Our target is a PemK/MazF family toxin from a type II toxin-antitoxin system of Enterococcus, possibly a single domain of it.

Target sequence: MPNRSLIGTIRNTRMPYYDIQTDKVAFKARPVLIIGVENDRGMTDLTVVPVSKISDSRRIIENSDIKLDKSIYPLCNLKEPVSYIRASKLSTVSSKDTSKNEICNLKECYSDFYEEILSAVKFYINGL

Starting minibinder: MEELFSMTPEEMLKELKEIGKDPEDIKIAEKLFELYIKSKKNPEKQRKVKLLIKAFYWINLQKN

Backbone model:
Amino acid sequence: MPNRSLIGTIRNTRMPYYDIQTDKVAFKARPVLIIGVENDRGMTDLTVVPVSKISDSRRIIENSDIKLDKSIYPLCNLKEPVSYIRASKLSTVSSKDTSKNEICNLKECYSDFYEEILSAVKFYINGL
Amino acid sequence: MEELFSMTPEEMLKELKEIGKDPEDIKIAEKLFELYIKSKKNPEKQRKVKLLIKAFYWINLQKN
Repeated sequence: MPNRSLIGTIRNTRMPYYDIQTDKVAFKARPVLIIGVENDRGMTDLTVVPVSKISDSRRIIENSDIKLDKSIYPLCNLKEPVSYIRASKLSTVSSKDTSKNEICNLKECYSDFYEEILSAVKFYINGL
Repeated sequence: MEELFSMTPEEMLKELKEIGKDPEDIKIAEKLFELYIKSKKNPEKQRKVKLLIKAFYWINLQKN
């Protein structure tokens, strides 16, 4: 399967963080939406935005944090009933750290919603 | 050899200007190119600008 098939899918990726209690770098699986790939085959860097729970409503960024409610999007196999796709939090992750298990294919299953997310990313880019 | 050549940020922006249908997207591409040139002496800033260019490129490729 070419890496371009990853575009539009939500998957978990291993992300490093500094664990203050152990004074070491550790890793946590976090869901991301993949919007681009660097190479079509083999190992590749992926352009992603995070999919995260935002417990404090004051932290929600208007027009950038796109609500993903499982009651509206039931094919999304996320743990949380409500998550946010954080269009302003672009990053790069490696396909080697990214799960082969697809949580959801937003591009194929919820194409209008996926386009809304891409528009939010573009809006962020335009405001810089 | 199965490794694919990655497009440079310059190549991405040039392609976007050539196929751009929306004048606003062309203006964004021009803004990103200016930022890319201005950031060349600051590695951290250039890394961030490269990420923005890649995201914008993929968004535009996914339009109909």

Nobody has measured binding here, so every structure and outcome you will meet is a computed prediction.

We begin with L4M, in the binder's first helix, where the leucine has no steady contact with the target. Think of L4M as a neutral edit for predicted binding. The methionine gains a backbone hydrogen bond to target N39, apparently of little value, and the starting design remains the incumbent, our best so far.

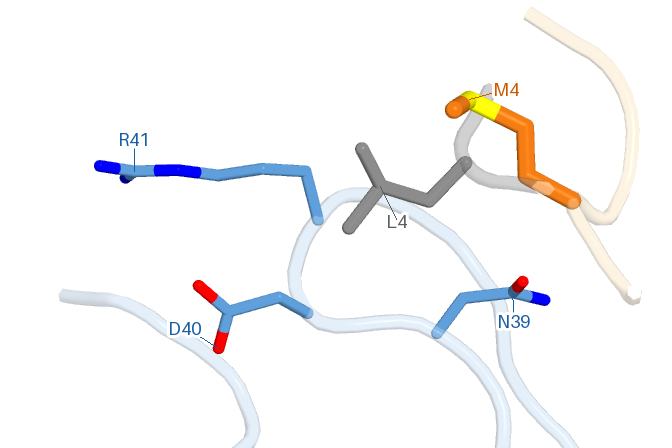
L4M beside target N39, D40 and R41, with the old side chain gray, the new one orange and target residues blue. Each close-up shows one of several predicted models, with close polar atoms joined by dashes; the description keeps to bonds found in a majority of the models.

Now take K63Q, at the end of the binder's fourth helix, where the lysine sits near the like charge of target K122. On this prediction, K63Q would make binding stronger. The glutamine hydrogen-bonds to target E115 and K122 and rests against L118. A neutral amide can both donate and accept, so it probably suits these oppositely charged neighbors while removing the repulsion. This variant becomes the incumbent.

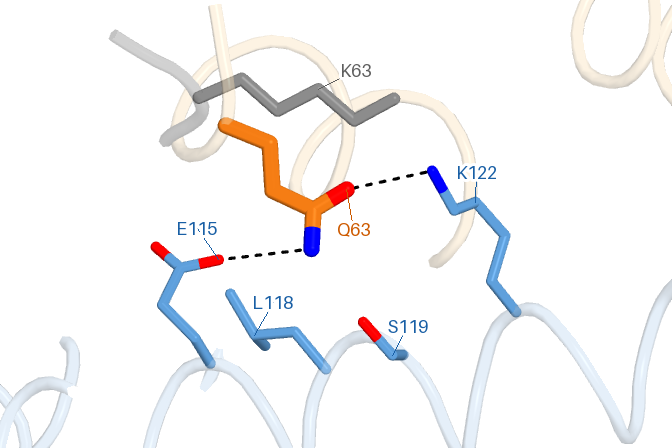
K63Q with target E115, L118, S119 and K122.

Q63E puts an acid in place of that glutamine between target E115 and K122. The consequence is that predicted binding worsens. Glutamate forms a salt bridge with K122 but loses the E115 bond and the L118 contact. Either charge, it seems, meets an unfriendly neighbor here, and we keep Q63.

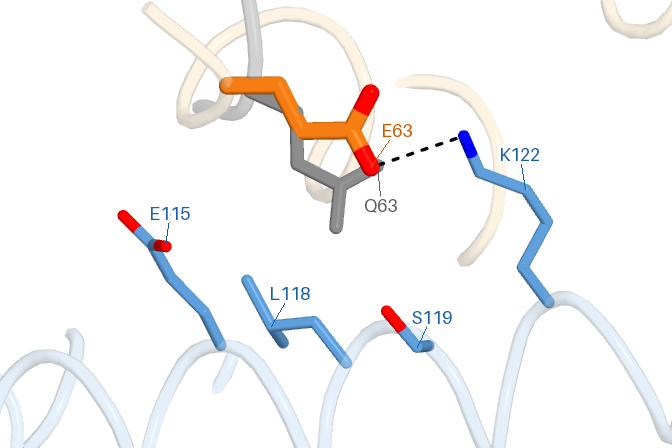
Q63E with target E115, L118, S119 and K122.

Next is W58F, also in the fourth helix, where the tryptophan lies on target strand residues G36 and V37. Think of W58F as an upgrade to modelled binding. Phenylalanine keeps those contacts and adds target E38 and T47, while binder I59 reaches target I35 and binder Q62 trades target L118 for I7. The smaller ring may let the helix settle more snugly against the strand. We carry F58 forward.

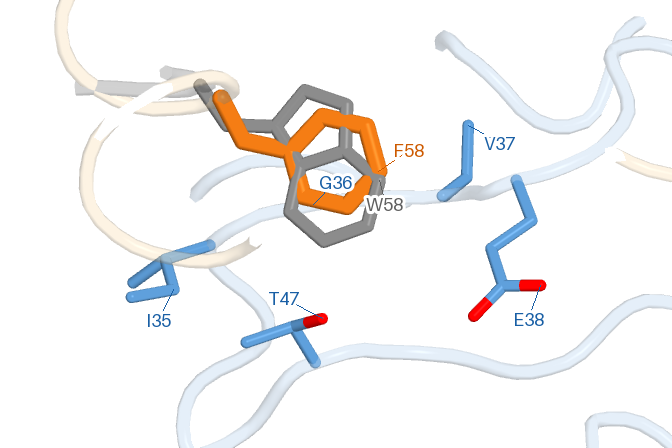
W58F with target I35, G36, V37, E38 and T47.

Consider K31Y+Q62M. Binder K31, in the third helix, hydrogen-bonds to the backbone of target N126 and L128. Binder Q62, in the fourth, touches target I7 and hydrogen-bonds to Y114 and the I35 backbone. On this prediction, the pair would make binding much weaker. No reliable bound arrangement emerges, so we have no new contacts to read. Losing the polar anchors is a plausible cause, but we cannot divide the blame. Both edits are dropped.

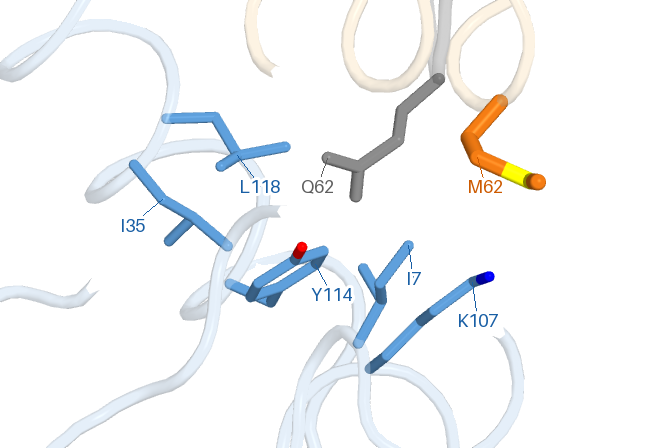
Q62M with target I7, I35, K107, Y114 and L118.

With L52F we enlarge a fourth-helix leucine that leans on target L128. Here predicted binding holds. The ring spreads across target L90, Y124, I125 and L128, and the contacts do not explain why that brings no benefit. L52 stays.

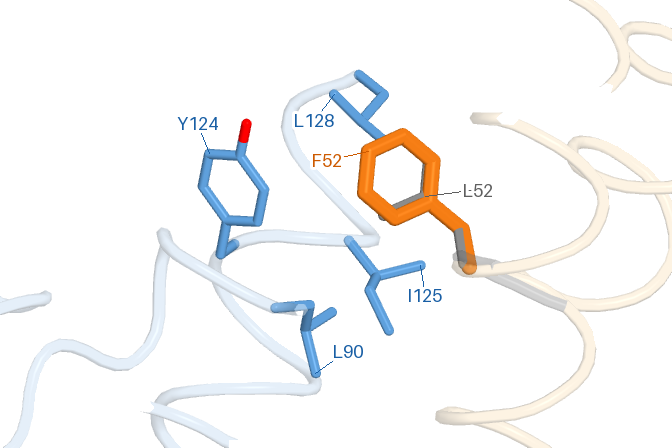
L52F with target L90, Y124, I125 and L128.

In L35E+I59V, binder L35 of the third helix only grazes target L128, while binder I59 of the fourth nestles among target I35, L118, V121 and K122. Think of this pair as neutral for computed binding. The glutamate finds no lasting partner, and the valine gives up I35 but retains the rest. Presumably the main hydrophobic contact survives. The incumbent is unchanged.

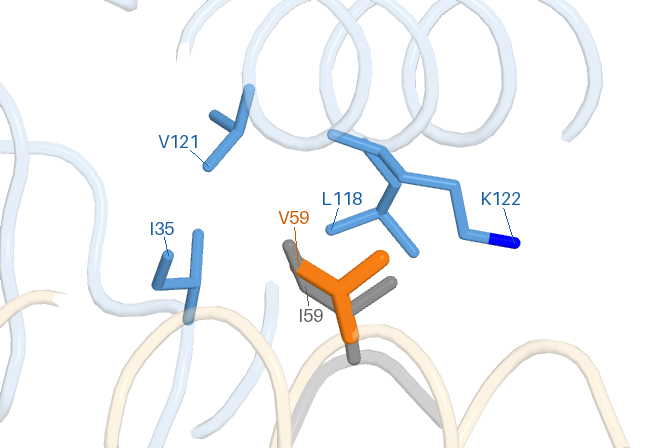
I59V with target I35, L118, V121 and K122.

L51V shortens a fourth-helix side chain lying against target L90 and S91. On this prediction, binding would be about the same. Valine reaches the same residues, suggesting that a smaller hydrophobic group is enough. We stay with L51.

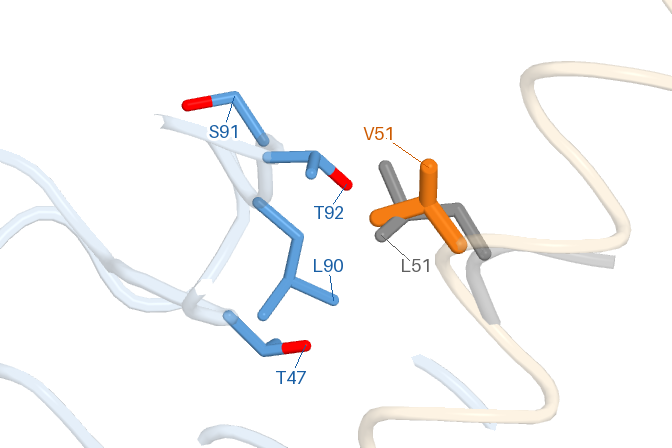
L51V with target T47, L90, S91 and T92.

Then comes L35I+Q63H, changing the binder leucine that brushes target L128 and the glutamine that links target E115 and K122. For this variant, expected binding worsens. Isoleucine still just brushes L128, while histidine bonds to E115 and loses K122. That broken link is the likelier cause, although the edits are not separated. Neither is kept.

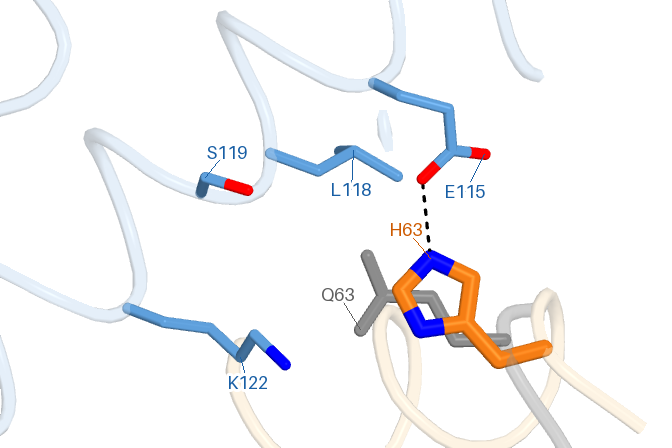
Q63H with target E115, L118, S119 and K122.

Look now at F56V+Q62L, both in the fourth helix. Binder F56 covers target K122 and I125, and Q62 has its hydrogen bonds to target Y114 and the I35 backbone. Think of this pair as a large downgrade to predicted binding. Valine scarcely reaches I125, and leucine touches Y114 but cannot supply those bonds. The binder shifts, and its K31 and L51 lose target N126 and L90, respectively. Lost bulk, lost hydrogen bonds or both could be responsible, and the incumbent stands.

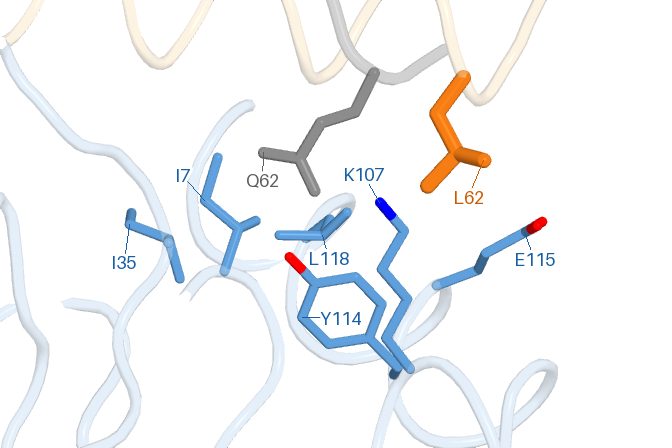
Q62L with target I7, I35, K107, Y114, E115 and L118.

K54H replaces a fourth-helix lysine that lies along target E38 and forms a salt bridge with it. On this prediction, K54H would make binding weaker. Histidine still touches E38, but offers a hydrogen bond in place of the salt bridge. Since histidine is mostly uncharged, the likely lesson is that this acid prefers a full positive charge. K54 stays.

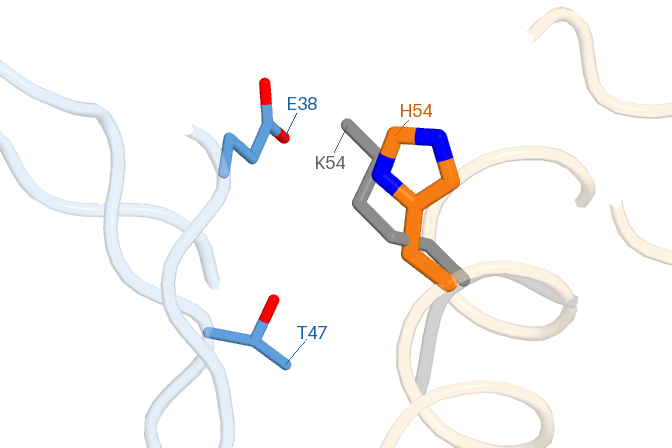
K54H with target E38 and T47.

In K31I+K48R, we change the binder lysine that bonds to the backbone of target N126 and L128, plus a fourth-helix lysine with no steady target contact. The result is that modelled binding worsens sharply. Isoleucine merely rests on N126, and arginine grazes target T92. I suspect the loss of K31, whose amine suits the backbone oxygens at the target's chain end, but no variant isolates it. We discard both edits.

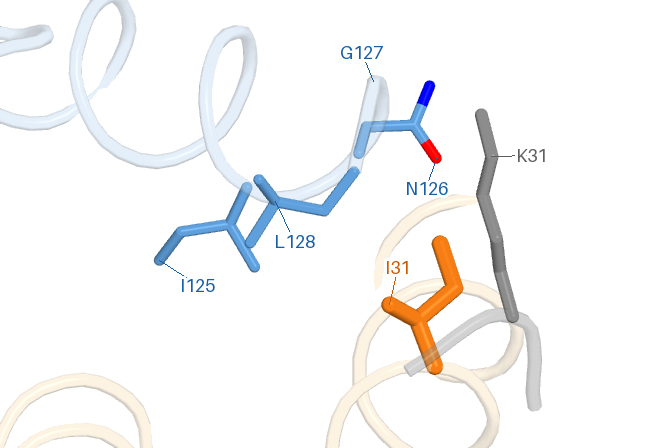
K31I with target I125, N126, G127 and L128.

Take G20A+I28L. Binder G20, in the second helix, makes no lasting target contact, and binder I28, in the third, sits against target N126. Think of the pair as an upgrade to predicted binding. Alanine stays out of the interface, while leucine reaches target I125 as well as N126. Binder D25 also settles against target K122, though binder E24 loses its bond to N126. Leucine may fit better, and alanine may steady its helix, but we cannot credit either alone. Both enter the incumbent.

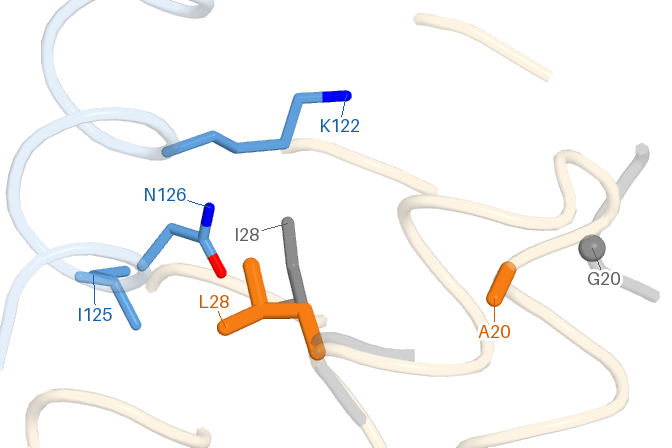
I28L and G20A, with target K122, I125 and N126.

Q62D alters the binder glutamine that now touches target I7, Y114 and L118 and hydrogen-bonds to Y114 and the I35 backbone. On this prediction, Q62D would make binding weaker. Aspartate gives up those contacts for a salt bridge with target K107, and sits near the like charge of E115. The site probably needs glutamine's reach and its neutral, hydrogen-bonding tip, which would also fit the methionine and leucine variants. We keep Q62.

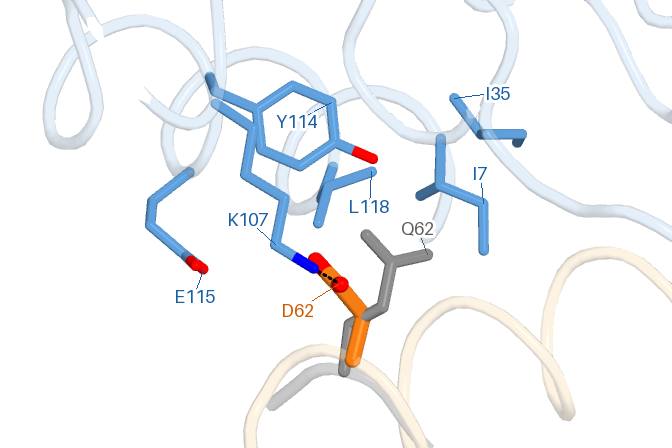
Q62D with target I7, I35, K107, Y114, E115 and L118.

Here is I59V by itself, trimming the binder isoleucine among target I35, L118, V121 and K122. In this case computed binding holds. Valine again loses only I35 from that group, and binder Q63 gains a hydrogen bond to target S119. The I35 contact looks dispensable, but with no gain, I59 remains.

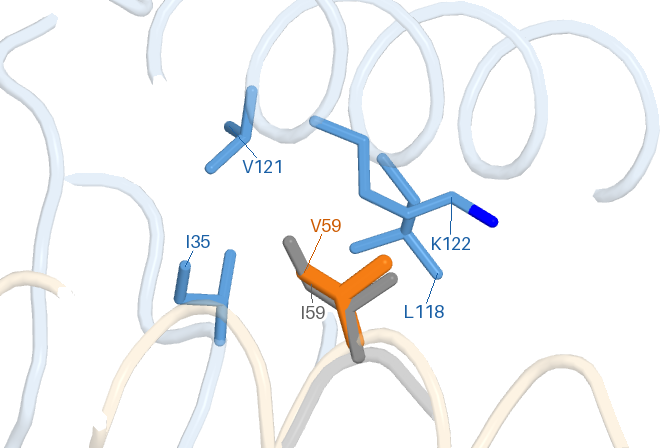
I59V with target I35, L118, V121 and K122.

L52F+I59V changes the binder leucine on target L128 together with that same isoleucine. Think of the combination as neutral for predicted binding. The ring adds target L90, Y124 and I125, the valine lets go of target I35, and binder A55 loses L90. These hydrophobic sites appear to tolerate the size changes together, and the incumbent stays.

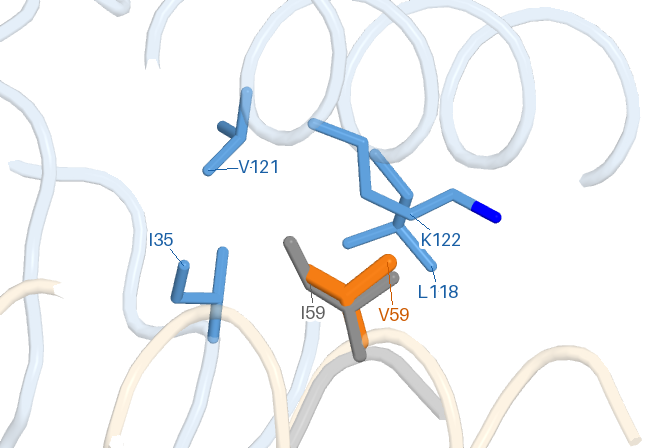
I59V with target I35, L118, V121 and K122.

We return to L52F alone, now in the design carrying A20 and L28, where binder L52 still leans on target L128. On this prediction, binding would be essentially no different. The ring again covers target L90, Y124, I125 and L128, so leucine seems sufficient and is retained.

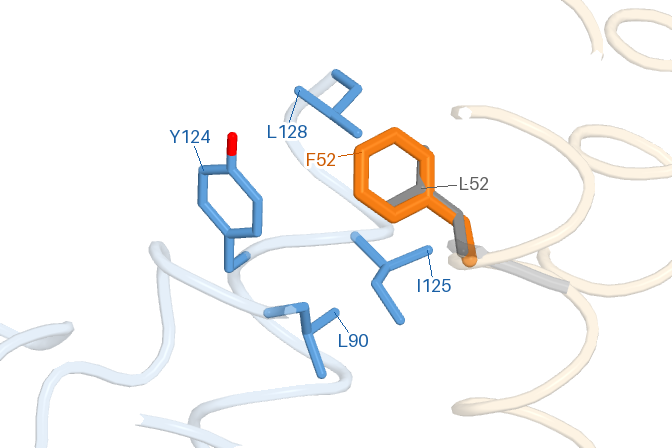
L52F with target L90, Y124, I125 and L128.

The best design overall therefore carries G20A+I28L+W58F+K63Q. It is predicted to bind far better than the start, with a confidently modelled interface.

Final sequence: MEELFSMTPEEMLKELKEIAKDPEDIKLAEKLFELYIKSKKNPEKQRKVKLLIKAFYFINLQQN

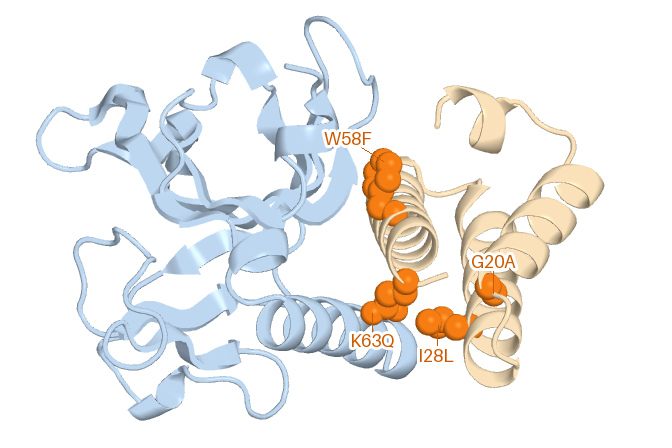
The final complex, with the target pale blue, the binder pale orange and side chains that differ from the start as orange spheres.

So what does this target want? The predictions favor a hydrophobic face on the binder's fourth helix, with phenylalanine rather than tryptophan at 58 against the target strand at G36 and V37. Leucine or valine serves at binder 51, leucine or phenylalanine at 52, and isoleucine or valine at 59, with no advantage from extra bulk. Binder F56 is prudent to keep, although it was only changed in a pair. On the third helix, L28 and L32 meet target I125, with L28 favored in company with A20.

Around that face, the predictions favor well-matched polar groups. They want glutamine at binder 62 for target Y114 and the I35 backbone, glutamine at 63 between target E115 and K122, and lysine at 54 for target E38. Lysine at 31 probably matters for the target's chain end, and binder D25 pairs with target K122 throughout the start and final designs, though it is never varied. They disfavor a charge at 63, histidine at 54 and aspartate at 62, and the largest predicted losses come in pairs of edits that replace K31 or Q62 with a hydrophobic side chain.